Designing a minibinder against a PadR family domain

How can a small helical protein grip a surface that mixes exposed hydrophobic side chains, bare backbone and charged residues? It has to cover the greasy parts without stranding polar groups that would otherwise bond to water. That is the problem posed by this site on a transcription regulator PadR N-terminal domain-containing protein from Ignavibacteria.

Target sequence: MKYLSRPEEFVLLIIYQIEGEAYGNNIRKQLTEMTGKYWSIGSVYVQLDRLENKGYVKSYTGKATAERGGRAKRCYEITKEGFERLVEIQKTNKMFWNNIPDLSFEKKK

Starting binder, 66 residues: MSEVDRLVEEAIRKVKELKGKSREERRRILYELNRKIDELEDPMEVPIKLKKLGYDDVIAAFLEVQ

Predicted starting complex, target first:
């Protein structure tokens, strides 16, 4: 069974939405910004490795650029299968959320 | 020897040293290691090299500080 944990889902979504090449450090920065918590680069690597083993991302050697100190980096892109998995997840989430009223920290009286 | 190679060797050694330590001590050791790795120009070089060398257990230890 090829399910996604919450961290795997977050990483896959970030890879999908990043403009340009997605690589470890910019994925980690987005993940930290969006979740508000610390993510070590090793933990980001674990999620990428799991997603790649599931066939939802593929890695390649990206272009060397002056911005990256002239070194090529391992980059990741979503596969067709990864995108289809996100479509399924989004559909399932919509089905569950469609029946939930607007929630807030202030309770309705 | 490159700084990446030094940190790969340190990671292997430090993870071995976690055996028998309390959760708090293990988290402190791993956090300090991750801080050093995070300062590299390309921190991903460390887990990539660990994977190539067959140290999946060392890589998995990083999850303890997430």
């Amino acid at each position: 069974m090829k399910y996604l944990s919450r961290p795997e889902e977050f990483v896959l979504l970030i890879i999908y939405q990043i403009e340009g090449e997605a690589y470890g450090n910019n994925i980690r920065k987005q993940l930290t910004e969006m979740t508000g918590k610390y993510w070590s680069i090793g933990s980001v690597y674990v999620q990428l490795d799991r997603l790649e083993n599931k066939g939802y991302v593929k890695s390649y050697t990206g272009k060397a650029t002056a911005e990256r100190g002239g070194r090529a980096k391992r980059c990741y892109e979503i596969t067709k299968e990864g995108f289809e998995r996100l479509v399924e997840i989004q559909k399932t989430n919509k089905m569950f959320w469609n029946n939930i009223p607007d929630l807030s920290f202030e309770k309705k009286k | 020897m490159s700084e990446v190679d030094r940190l790969v060797e340190e990671a292997i050694r430090k993870v071995k040293e976690l055996k028998g330590k309390s959760r708090e001590e293990r988290r402190r050791i791993l956090y300090e290691l991750n801080r050093k790795i995070d300062e590299l120009e390309d921190p991903m070089e460390v887990p990539i090299k660990l994977k190539k060398l067959g140290y999946d257990d060392v890589i998995a230890a990083f999850l303890e500080v997430q």

Every structure and change in binding described here is a prediction, not a measurement.

At the start, the binder's helix 2 meets target R28, Y38 and S40, helix 3 lies across target I41 and Y45, and helix 4 reaches target G42, S43 and V46. Each design modifies the parent sequence, meaning the best one so far.

1. Q: What does N34->D do in helix 2?

A: It is predicted to boost binding. Asparagine only rests against target S40, whereas aspartate also hydrogen bonds to target Y38 and the backbone of target I41. A carboxylate, with both oxygens accepting, probably suits these donors. D34 enters the parent sequence.

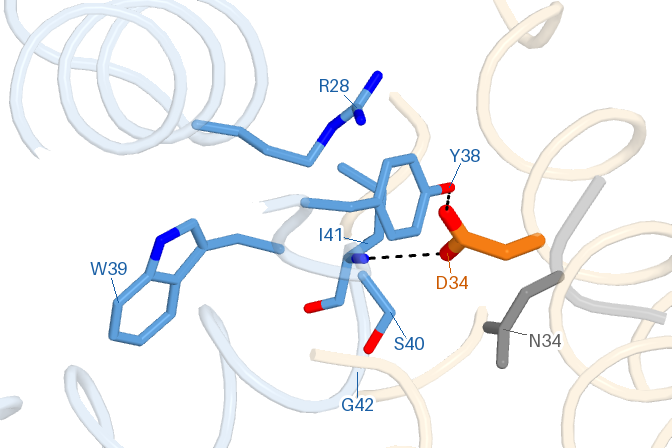
N34->D, with the old side chain gray, the new one orange, and target residues including Y38, S40 and I41 blue. Only one of the repeated predictions is pictured each time, with dashes for its possible hydrogen bonds; the text goes by what most predictions agree on, which may be fewer bonds.

2. Q: What about D34->V with D42->I, in the loop after helix 2?

A: The calculation strongly disfavors the pair. No reliable pose emerges. Valine cannot make D34's hydrogen bonds, nor isoleucine D42's bond to the backbone of target R74, so either could be responsible.

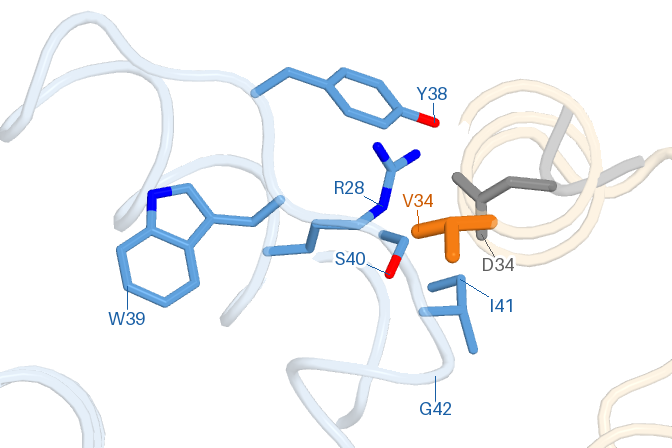
D34->V laid onto the earlier pose, near target Y38, S40 and I41.

3. Q: How do P47->I and K51->A fare in helix 3?

A: They are predicted to diminish binding. Isoleucine keeps proline's contacts with target I41 and Y45 and adds G42. Alanine gives up the salt bridge to target D49 and only grazes Y45, which may outweigh the added packing.

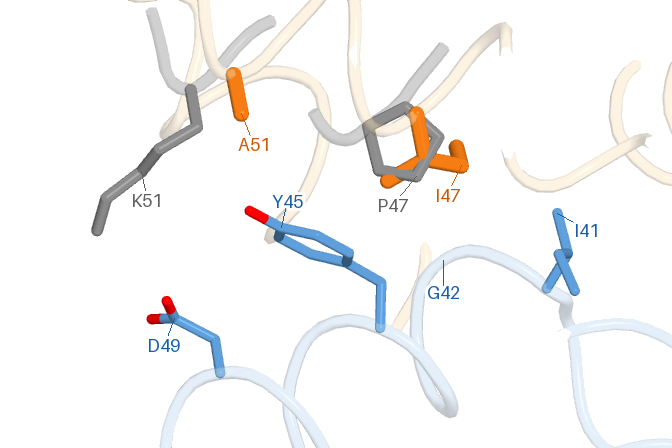
P47->I and K51->A beside target I41, G42, Y45 and D49.

4. Q: What follows from K51->N plus Q66->H at the binder's C-terminus?

A: This design is disfavored by the calculation. Asparagine stays against target Y45 but forfeits the charge pairing with D49. Histidine settles on target W39, which glutamine only brushes, apparently without making up the difference.

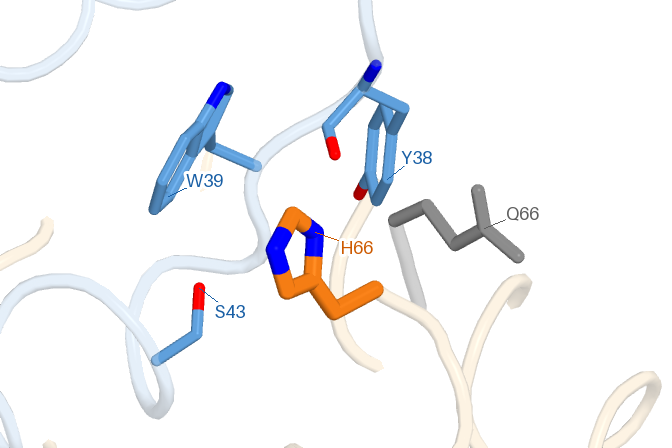
Q66->H near target Y38, W39 and S43.

5. Q: And P47->F together with K51->M?

A: The combination is predicted to diminish binding sharply. Phenylalanine covers target I41, G42 and Y45, while methionine touches target D49 with no charge to offer. The binder shifts, breaking its D38 salt bridge to target R28. Neither substitution can be blamed alone.

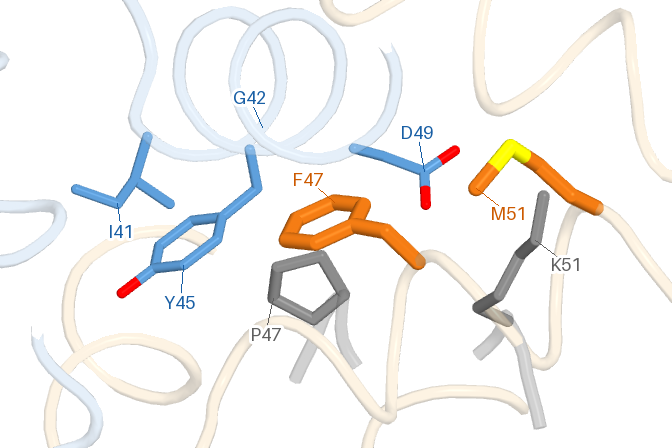
P47->F and K51->M with target I41, G42, Y45 and D49.

6. Q: What happens with K51->T and Q66->G?

A: Predicted binding is about unchanged. Threonine loses the salt bridge to target D49 but hydrogen bonds to Y45, and glycine's backbone bonds to target S40 and S43. Gains and losses may cancel, and the parent sequence stays.

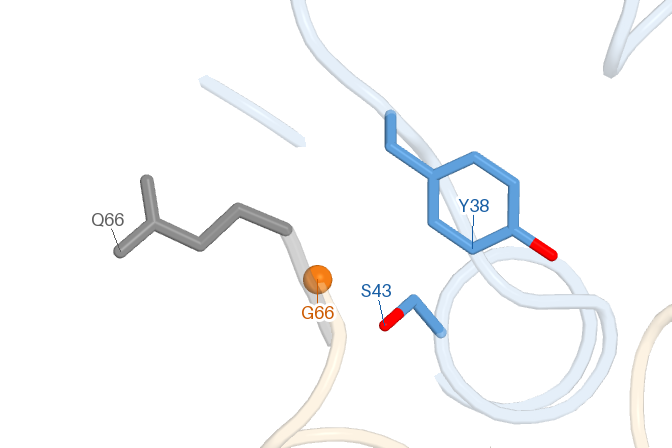
Q66->G near target Y38 and S43.

7. Q: What is the effect of M44->K in helix 3?

A: It is strongly disfavored by the calculation. Methionine nestles among target G24, I41 and Y45, and with lysine the binder cannot be placed confidently. The likely cost is burying a charge in a largely nonpolar spot.

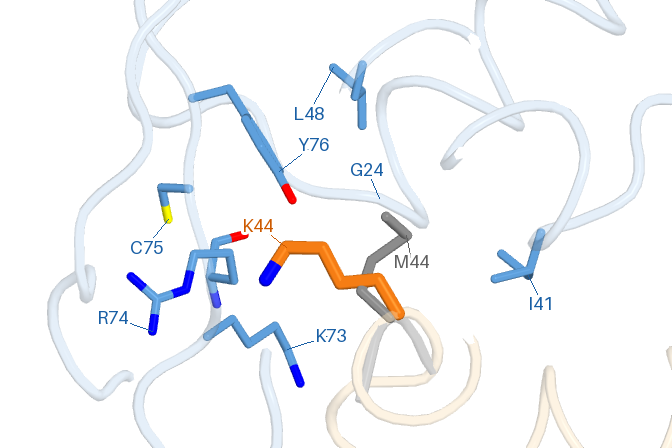
M44->K laid onto the earlier pose, among target G24, I41, R74 and Y76.

8. Q: How about D38->S in helix 2 and E41->D in the following loop?

A: The calculation favors this pair. Serine replaces the salt bridge to target R28 with a hydrogen bond, and the shorter aspartate loses a bond to the backbone of target R71. Binder P43 gains contact with target N25, but the contacts do not clearly explain the improvement. Both substitutions are carried forward.

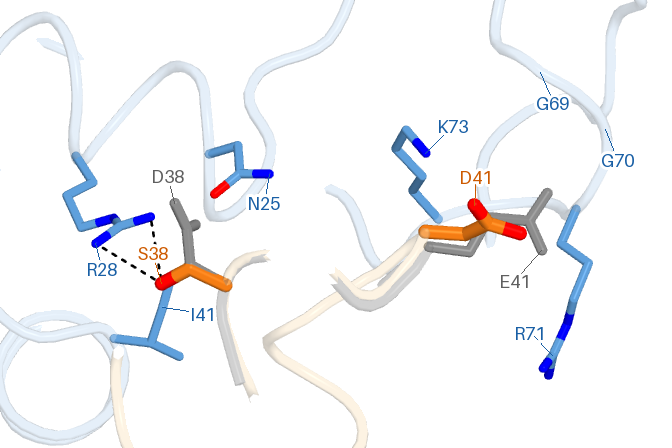
D38->S and E41->D near target N25, R28, R71 and K73.

9. Q: What do P43->Y and E45->N do early in helix 3?

A: They leave predicted binding much the same. Tyrosine extends proline's footprint on target N25 and I41 to G24 and R28, while binder position 45 has no lasting contact either way. Binder K51 loses its bridge to target D49, perhaps offsetting the gain. Neither is kept.

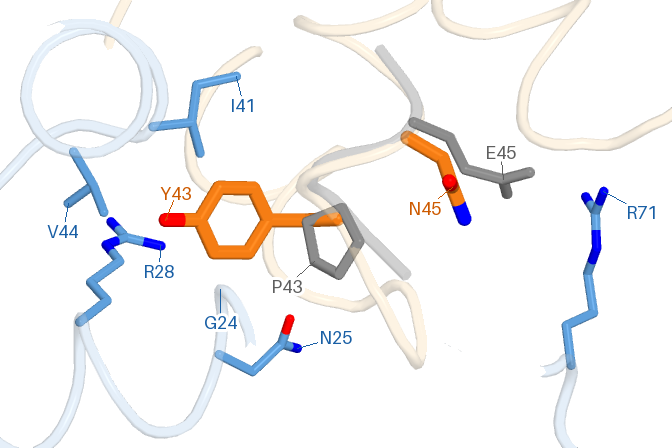
P43->Y and E45->N with target G24, N25, R28 and I41.

10. Q: What if D42->S accompanies Q66->H?

A: Together they are predicted to diminish binding. Serine scarcely reaches target K73 and loses aspartate's bond to the R74 backbone. Histidine retains target W39, but the backbone bonds to target S40 and S43 disappear. Either loss could matter.

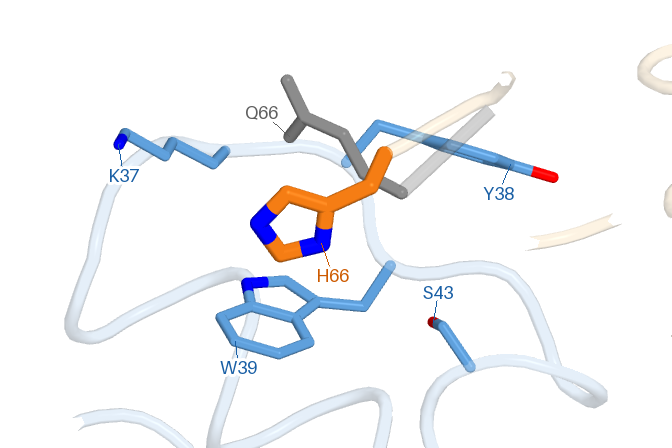
Q66->H beside target K37, Y38, W39 and S43.

11. Q: How does D34->L fare with F62->L in helix 4?

A: The calculation disfavors this design heavily. It yields no trustworthy pose. Leucine cannot reproduce D34's polar bonds to target R28, Y38 and I41, a plausible cause, though removing the binder's aromatic ring from target S40 and G42 may contribute.

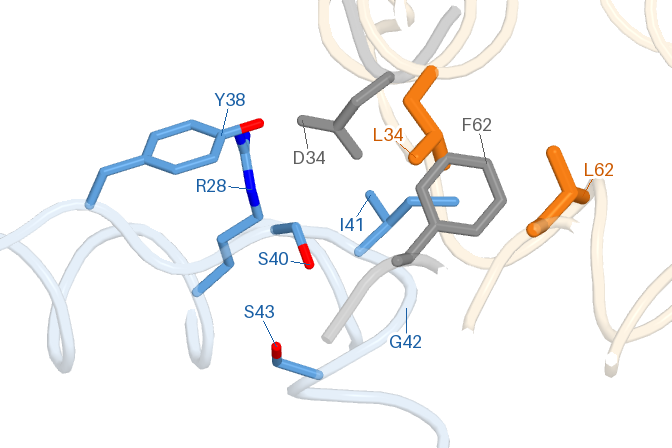
D34->L and F62->L laid onto the earlier pose, near target R28, Y38, S40 and G42.

12. Q: What comes of P47->F with A60->L in helix 4?

A: This pairing is predicted to boost binding. Phenylalanine adds target G42 to proline's contacts with I41 and Y45, and leucine reaches target V46, where alanine has no steady contact. Fuller coverage of this nonpolar patch is the likely benefit. F47 also appears in design 5, so its effect may depend on its company, including binder K51. Both substitutions join the parent sequence.

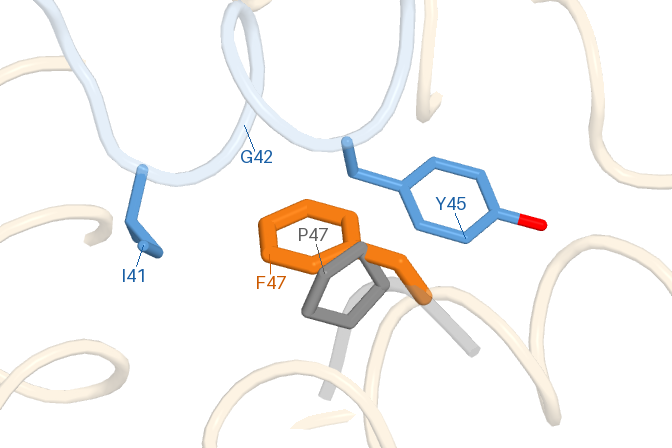
P47->F against target I41, G42 and Y45.

13. Q: What does I48->E change in helix 3?

A: The calculation is essentially indifferent. Glutamate keeps isoleucine's contact with target R74, and also packs against and hydrogen bonds to target Y45. That may just repay the cost of stripping water from a carboxylate. The binder keeps I48.

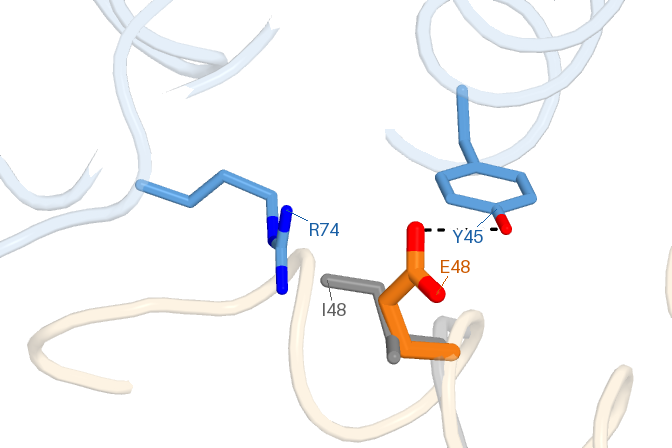
I48->E beside target Y45 and R74.

14. Q: What about L60->Q and L63->W in helix 4?

A: Predicted binding holds roughly level. Glutamine still touches target V46 and bonds to R50, while tryptophan spreads beyond target S43 and V46 to P7, W39 and Q47. Binder F62's backbone bond to target S40 is lost, possibly a counterweight. The parent sequence stands.

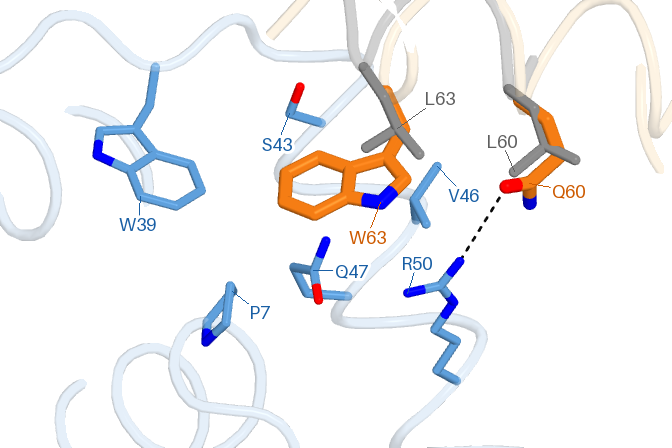
L60->Q and L63->W with target P7, W39, V46, Q47 and R50.

15. Q: How do D34->L and D41->E play out?

A: They are predicted to diminish binding greatly. Leucine only skims target Y38, I41 and G42, to which aspartate hydrogen bonds. Glutamate stays against target R71 but loses the salt bridge. Earlier parent sequences tolerate E41, so binder position 34 is the likelier cause.

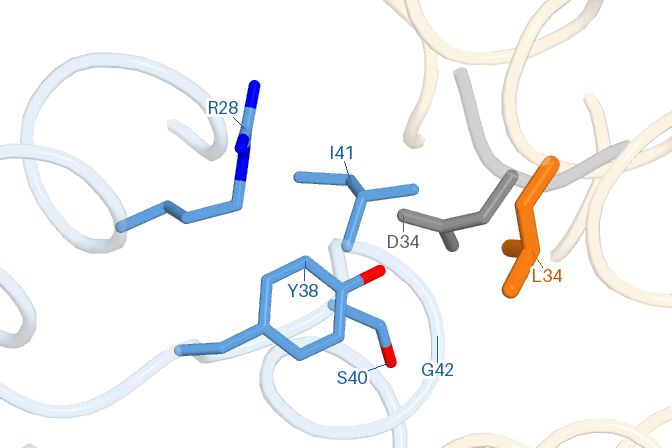
D34->L near target Y38, S40, I41 and G42.

16. Q: What does D41->Q do in the loop?

A: It makes little difference to predicted binding. Glutamine exchanges the salt bridge with target R71 for a bond to that residue's backbone, and its own backbone bonds to target K73. Charge seems optional here, and the binder retains D41.

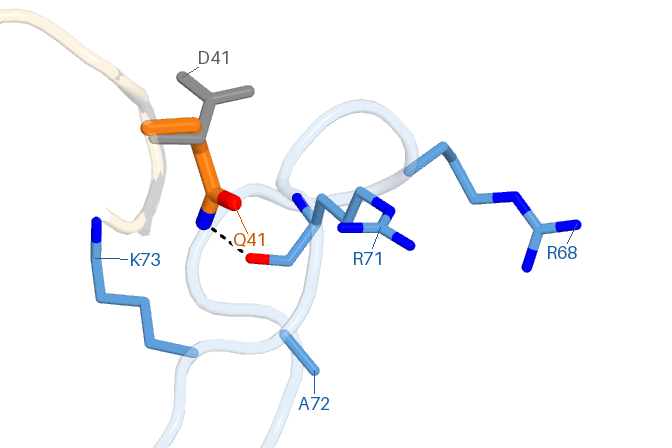
D41->Q beside target R68, R71, A72 and K73.

The best overall is design 12, which carries N34->D, D38->S, E41->D, P47->F and A60->L. The calculation strongly favors it over the start and models its interface confidently.

Final sequence: MSEVDRLVEEAIRKVKELKGKSREERRRILYELDRKISELDDPMEVFIKLKKLGYDDVILAFLEVQ

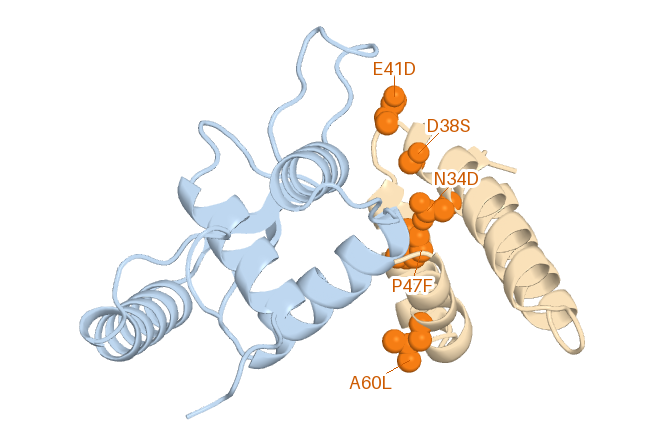
The final complex, with the target pale blue, the binder pale orange and side chains that differ from the start as orange spheres.

So what does this target want? The predictions favor a small hydrogen bond acceptor, aspartate, at binder position 34, facing target Y38 and the backbone of I41 and G42. It is the only gain traced to a single substitution. They also favor nonpolar cover for target I41, Y45 and V46, supplied by binder M44 and by F47 and L60, which arrive as a pair.

Binder D42 and K51 look worth keeping, although they change only alongside other positions, and the bridge from K51 to target D49 can be lost without penalty when other bonds appear. Binder S38 and D41 are favored jointly, and positions 41, 43, 48, 60 and 63 accept alternatives without clear gain. Above all, the predictions argue against a hydrophobic side chain at binder position 34, a lysine at 44, and the assumption that extra contacts always help.